# Fitting a minibinder to ribosomal protein bS6

The surface covered by this binder was a stretch of β-sheet and its neighbouring loops on bS6, a small ribosomal subunit protein from Actinomycetota. The strands presented aliphatic and aromatic side chains among charged ones, while the loops added a glutamate, a tyrosine, a proline and an arginine.

Target sequence: MRKYETMLIARADLEETQLKALFDDVSALIVREEGFVKSVDVWGLRRLEYPIEHQESGHYAVINFESGVGVVKEMERVMNIRDDVLRIKTFVRDRG

The starting design was a helical minibinder of 63 residues that could not be placed reliably on the target.

Starting sequence: SERERERSERIRLFRLMLQFELEGLLEALMKSSDAEEVEKIVEYAEKLFEQFEEALAEEEEQQ

Predicted starting complex, target first:
């Protein structure tokens, strides 16, 4: 088990309820694969310095969780298929 | 010590944001075969580093 931080960018045109559903879906996926979600930190709408899929802004969020490495790969695979996620990357959170 | 943790957490989040943006630029670079596009990607990366250095300097002054 390792501590991970996943940062994602969601489409700017999502409404608040759609954003909540997205975050709930990510969290449920992690938990279903036997991970543990510690927090979901929503950073809000931000301008993209380099456009992604012709989008010039997006909703940034960070999900802190603990899991095995297989959960990370599956979660990123599923999330990258979604139309409402522009980008997702997961980082190992070191102790120091 | 709570102030020290809060400052450390803000710096950590700045570094996380930098890593995230650089990973995205690397992906764009890996997909690009156009020298002008590559040059723009490098310029964005340089700008990100400058922004990070400025933010870090501001955090140090507020200590």
């Amino acid at each position: 088990m390792r501590k991970y931080e996943t940062m994602l960018i969601a489409r700017a045109d999502l409404e608040e309820t759609q954003l909540k559903a997205l975050f709930d879906d990510v969290s449920a996926l992690i938990v279903r694969e036997e991970g543990f979600v510690k927090s979901v930190d929503v950073w809000g709408l931000r301008r993209l310095e380099y456009p992604i899929e012709h989008q010039e802004s997006g909703h940034y969020a960070v999900i802190n969780f603990e899991s095995g490495v297989g959960v990370v790969k599956e979660m990123e695979r599923v999330m990258n298929i979604r139309d409402d996620v522009l980008r997702i990357k997961t980082f190992v959170r070191d102790r120091g | 010590s709570e102030r020290e943790r809060e400052r450390s957490e803000r710096i950590r989040l700045f570094r996380l944001m930098l890593q995230f943006e650089l990973e995205g630029l690397l992906e764009a670079l890996m997909k690009s075969s156009d020298a002008e596009e590559v040059e723009k990607i490098v310029e964005y990366a340089e700008k990100l580093f400058e922004q990070f250095e400025e933010a870090l300097a501001e955090e140090e002054e507020q200590q």

All structures and outcomes described here were predicted by computation, and none was checked by experiment. Each mutant was built from the best design so far, the incumbent, and compared with it.

## E9Y + L16M + Q19M

With E9Y + L16M + Q19M in the binder's first helix, predicted affinity fell. Neither this mutant nor the starting design had a dependable position on the target, so contacts could not explain the decline.

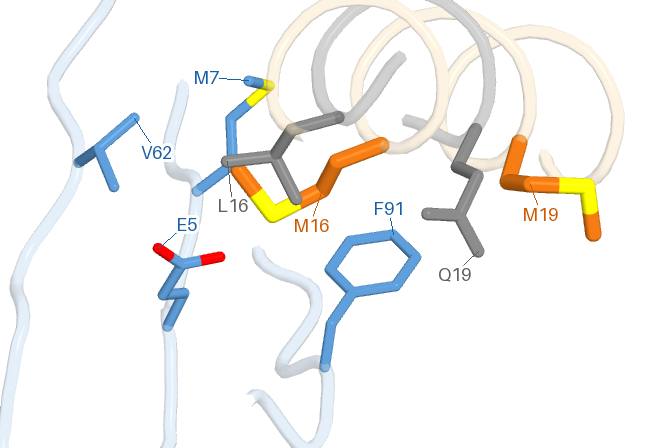
L16M and Q19M near target E5, M7, V62 and F91, with old side chains in gray, new ones in orange and target residues in blue. Only one of the repeated predictions is pictured each time, with dashes for its possible hydrogen bonds; the description keeps to bonds found in a majority of the models.

## Y44W

Y44W, in the second helix, left computed binding about the same. The larger aromatic ring did not resolve where the binder sat, and the starting design remained the incumbent.

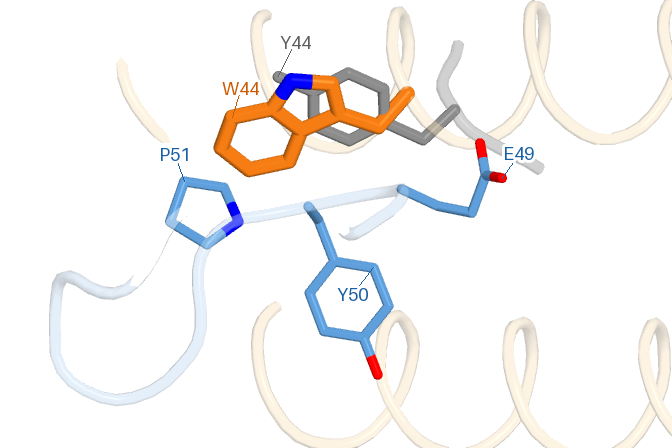
Y44W beside target E49, Y50 and P51.

## L13I + L16F + F20Y

The first-helix mutant L13I + L16F + F20Y underperformed in silico. It introduced a branch near the backbone, an aromatic ring and a hydroxyl, respectively. With the binder's placement still uncertain, no particular contact could be blamed.

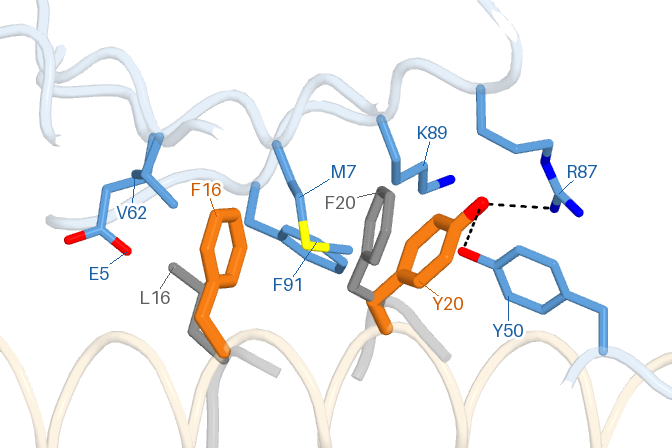
F20Y and L16F among target M7, V62, R87, K89 and F91.

## M17L + E21T

With M17L + E21T, the modelled interface improved, and this mutant became the incumbent. The first helix now had a well-defined position: binder L17 lay against target M7, W43 and Y60 on the sheet, while binder T21 met target loop residues E49 and Y50.

Leucine is less flexible than methionine and may have fitted the hydrophobic patch better. Threonine removed a negative charge that could have repelled target E49. Since they arrived together, neither could be credited alone.

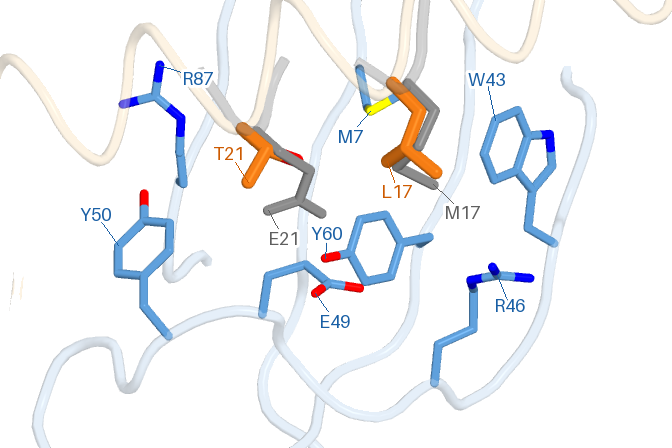
M17L and E21T with target M7, W43, E49, Y50 and Y60.

## R12V + E23Q

R12V + E23Q was expected to hurt severely. In the incumbent's first helix, R12 formed a salt bridge with target E5, despite lying near the positive target R93, and binder E23 paired with target K89. Both binder charges vanished in the mutant, which had no reliable placement. Either replacement could have been responsible.

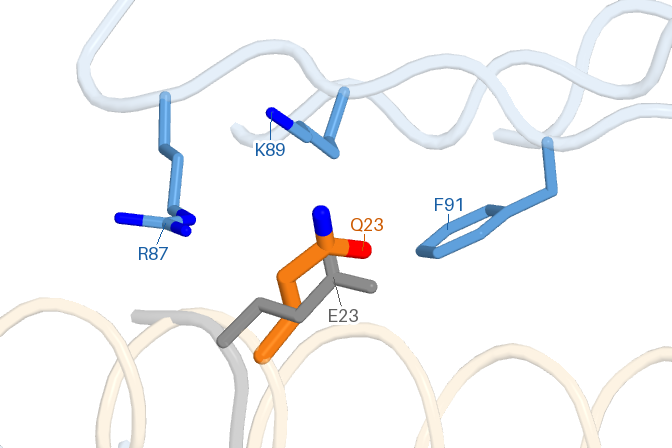
E23Q near target R87, K89 and F91.

## L13F + F20H

Computed binding went down sharply with L13F + F20H. Binder L13 had only grazed target W43, but F20 had nestled among target M7, I9, Y60, R87, K89 and F91, with a backbone hydrogen bond to R87. The mutant lost its defined position. A smaller, polar histidine probably suited that largely nonpolar pocket poorly, although extra bulk at binder position 13 may also have mattered.

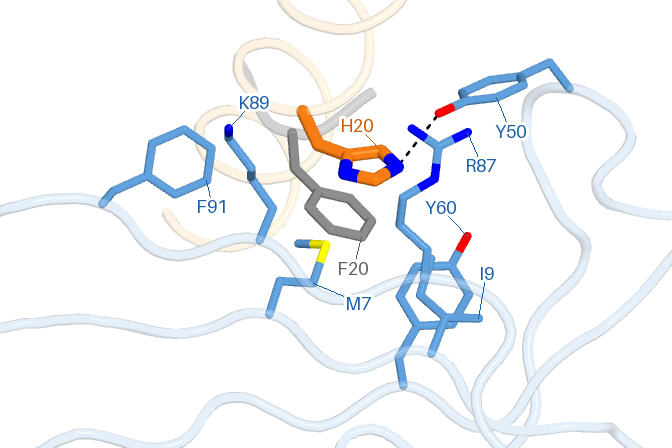
F20H surrounded by target M7, I9, Y60, R87, K89 and F91.

## E23S + E27D

Predicted affinity rose with E23S + E27D, and both first-helix replacements were kept. Binder position 23 exchanged its salt bridge to target K89 for a serine hydrogen bond to target R87. Binder D27 preserved the salt bridge that glutamate had made with that same arginine. Two shorter side chains thus converged on one partner, perhaps holding it with less loss of flexibility.

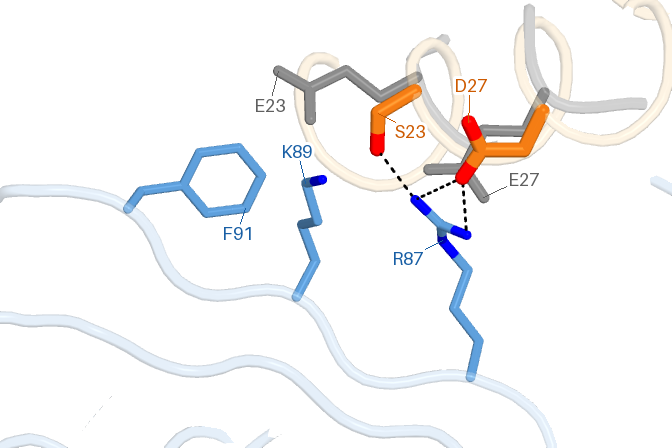
E23S and E27D alongside target R87, K89 and F91.

## L17V + F20L

Under L17V + F20L, the modelled interface deteriorated greatly. Binder L17 had covered target M7, W43 and Y60, and F20 had filled the adjoining pocket. Both replacements stayed hydrophobic but were smaller, and no trustworthy arrangement emerged. This suggested that at least one position needed size and shape as well as nonpolar character.

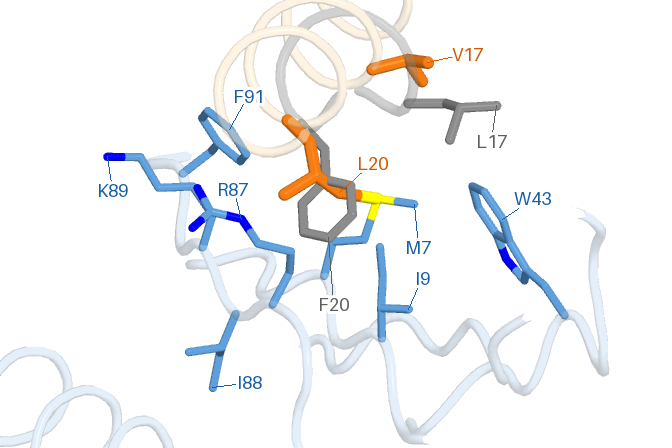
F20L and L17V with target M7, I9, W43, R87 and F91.

## S23E + G24Y

S23E + G24Y underperformed in silico by a wide margin. Binder S23 had hydrogen-bonded to target R87, and G24 had lightly brushed target Y50 and R87; afterwards the binder's position was uncertain. Glutamate at position 23 had been compatible with a defined complex earlier, making tyrosine the likelier culprit. Its ring may have found no room where glycine had sat.

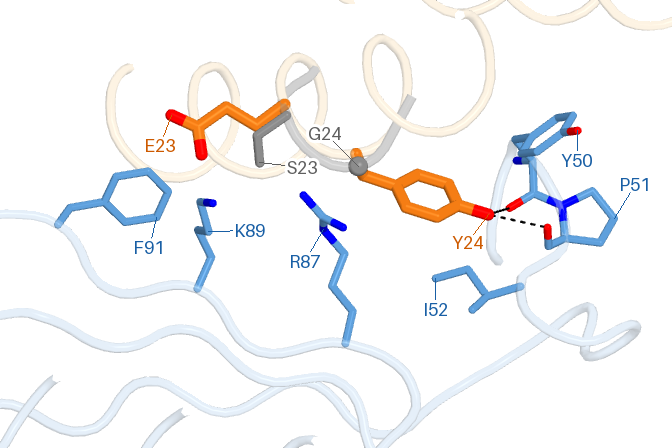
G24Y and S23E near target Y50, P51, R87 and K89.

## L16A + Q19M + F20L

Predicted affinity fell steeply with L16A + Q19M + F20L. All three original binder residues had touched target F91, with L16 also reaching target E5, M7 and V62. The mutant could not be positioned with confidence. Shrinking two side chains plausibly hollowed out the hydrophobic centre of the interface, though the separate effects were unknown.

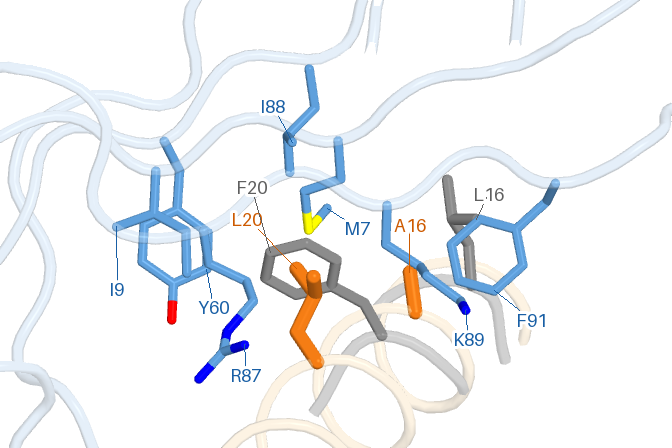
F20L and L16A facing target M7, I9, Y60, K89 and F91.

## Q19N + A28R + K47R

Q19N + A28R + K47R was expected to help, and all three were carried forward. Binder N19 kept the contact that glutamine had made with target F91. Further along the first helix, R28 reached the backbone of target P51 with a hydrogen bond, where alanine had made no lasting contact. Position 47, in the second helix, engaged the target with neither side chain. The new bond offered a plausible explanation, but was never tested alone.

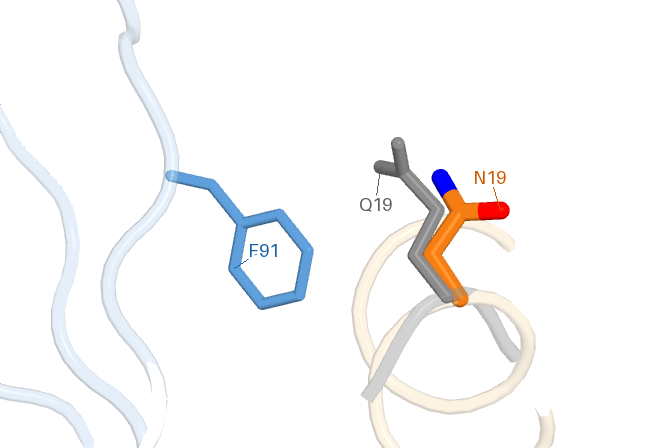
Q19N next to target F91.

## R12N + L13G + D27A

With R12N + L13G + D27A, computed binding went down markedly. Binder N12 hydrogen-bonded to target E5 and R93 in place of arginine's salt bridge to E5, and A27 gave up the bridge to target R87. Binder G13 still skimmed target W43, while F20 lost touch with target Y60. Removing two ion pairs probably cost more than the hydrogen bonds returned, and glycine may also have loosened the helix.

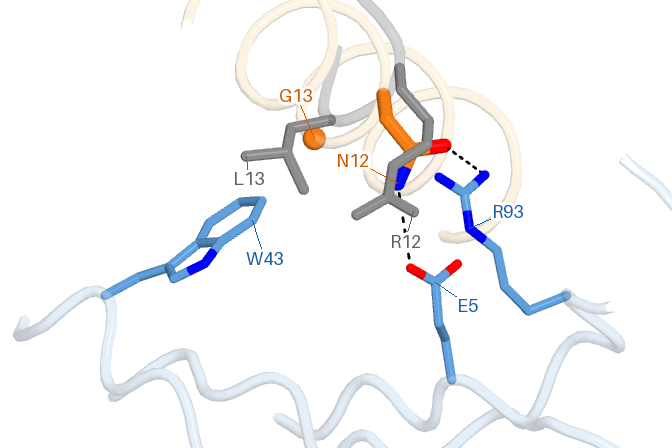
R12N and L13G with target E5, W43 and R93.

## Y44W

Y44W, made this time on the current incumbent, outperformed it in silico and was retained. Like tyrosine, the second-helix tryptophan rested against target Y50 and P51, and its broader ring presumably covered that loop more fully. The same replacement had made no clear difference in the starting design, suggesting that it paid off only once the binder was seated.

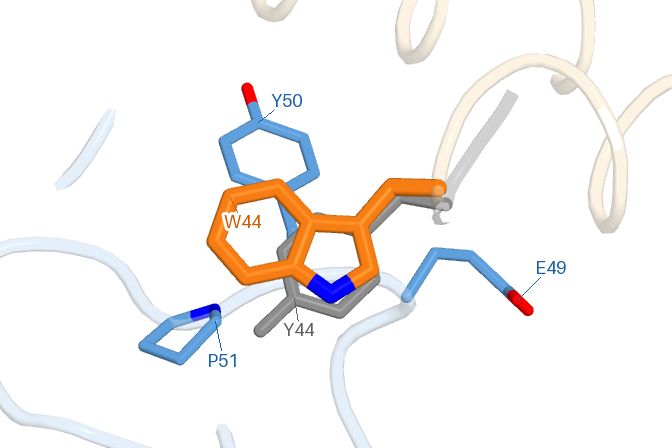
Y44W adjacent to target E49, Y50 and P51.

## L13M + L17Q + F20L

The modelled interface deteriorated badly with L13M + L17Q + F20L. Binder L13 and L17 had both leaned on target W43, with L17 and F20 sharing target M7 and Y60. No dependable placement survived. A polar glutamine was probably ill suited to this patch, and every mutant containing F20L had fared very poorly, although always in company with other replacements.

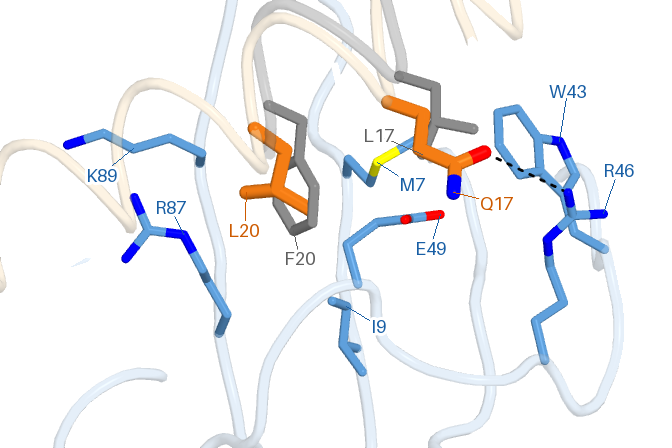
F20L and L17Q among target M7, I9, W43, R87 and K89.

## R12Q + N19R

R12Q + N19R was expected to hurt substantially. Binder Q12 made no persistent contact, abandoning arginine's salt bridge to target E5, whereas R19 still lay against target F91. A new hydrogen bond from binder Q51 to target E49 did not compensate. The missing bridge seemed the simplest explanation, though the added charge at position 19 could have contributed.

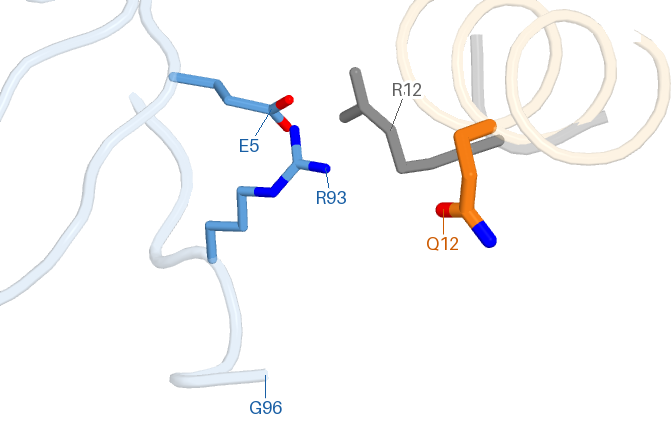
R12Q near target E5, R93 and G96.

## R12K + L48F

Predicted affinity fell far below the incumbent's with R12K + L48F. Binder K12 remained near the like charge of target R93 but failed to bridge to E5, so positive charge alone apparently could not substitute for arginine's reach and forked tip. In the second helix, F48 touched target E49 as leucine had. Binder L17 also lost contact with target M7 and Y60, a shift that either replacement might have caused.

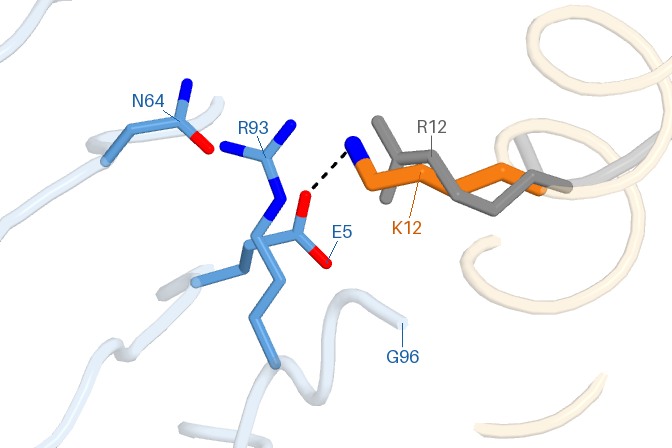
R12K with target E5, N64, R93 and G96.

## E9K + L25W

E9K + L25W heavily underperformed in silico. In the first helix, E9 had made only glancing contact with target R93, and L25 had rested on target Y50. The mutant had no well-defined position. Lysine may have been repelled by the target arginine, or tryptophan may have crowded the loop.

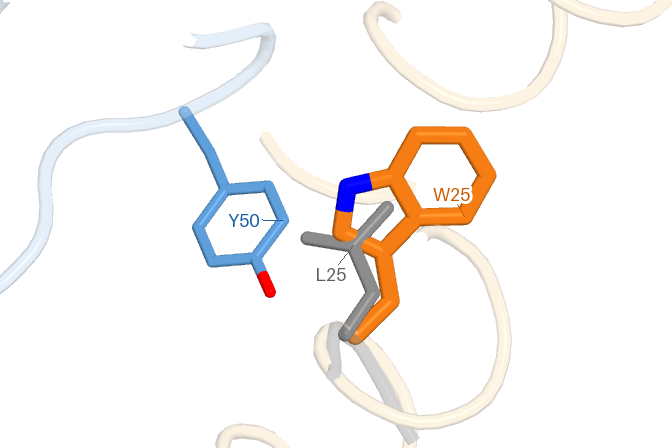
L25W beside target Y50.

## L48A + Q51K

Computed binding went up with L48A + Q51K, and this second-helix mutant became the incumbent. Binder A48 gave up leucine's contact with target E49, while K51 formed a salt bridge to that glutamate, which glutamine had scarcely reached. Binder R28 also settled against target Y50. The acidic loop residue plausibly preferred a positive partner to a hydrophobic neighbour.

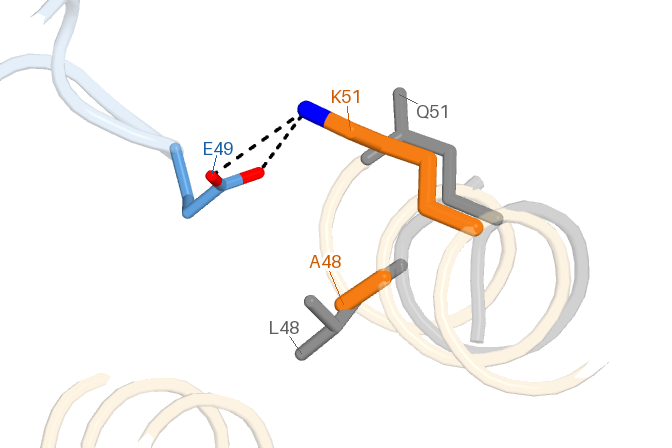
Q51K and L48A facing target E49.

## F14A + A35G

F14A + A35G left predicted affinity essentially unchanged, so the incumbent stayed. Neither binder position, one in each helix, had a lasting contact before or after, which fitted the neutral result. Elsewhere, binder L16 gained a contact with target E5, and binder R28 lost its contact with target Y50.

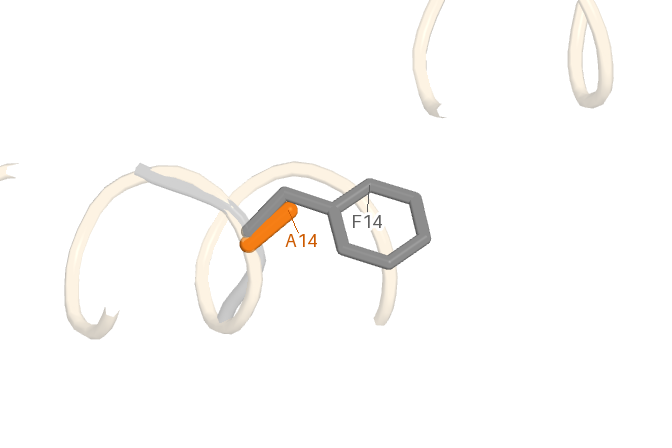
F14A, with no target residue close enough to be drawn.

## The resulting design and what the target favored

The best design overall was the incumbent produced by L48A + Q51K. It carried M17L + Q19N + E21T + E23S + E27D + A28R + Y44W + K47R + L48A + Q51K, far outperformed the start in silico, and had a confidently predicted interface.

Final sequence: SERERERSERIRLFRLLLNFTLSGLLDRLMKSSDAEEVEKIVEWAERAFEKFEEALAEEEEQQ

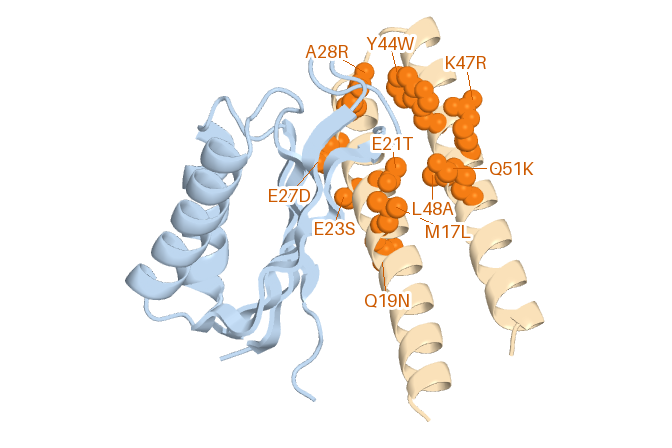
The whole final complex, with the target in pale blue, the binder in pale orange and side chains that differ from the start as orange spheres.

The predictions favored a hydrophobic stripe along the binder's first helix, laid across the target's sheet. Binder F20 occupied the pocket around target M7, I9, Y60 and F91, with L16 against target M7, V62 and F91, and L13 and L17 against target W43. At the target's loop, they favored a small uncharged T21 near target E49, together with binder L25, R28 and a broad W44 ring around target Y50 and P51.

Around that centre, the preferred polar side chains matched their partners in both chemistry and reach: binder R12 for target E5, the short S23 and D27 for target R87, and K51 for target E49.

The changes to avoid, as far as combined replacements could reveal, were smaller or more polar side chains at binder positions 16, 17 and 20, loss of arginine at 12 even to lysine, and possibly bulky rings at 24 and 25 or a positive charge at 9.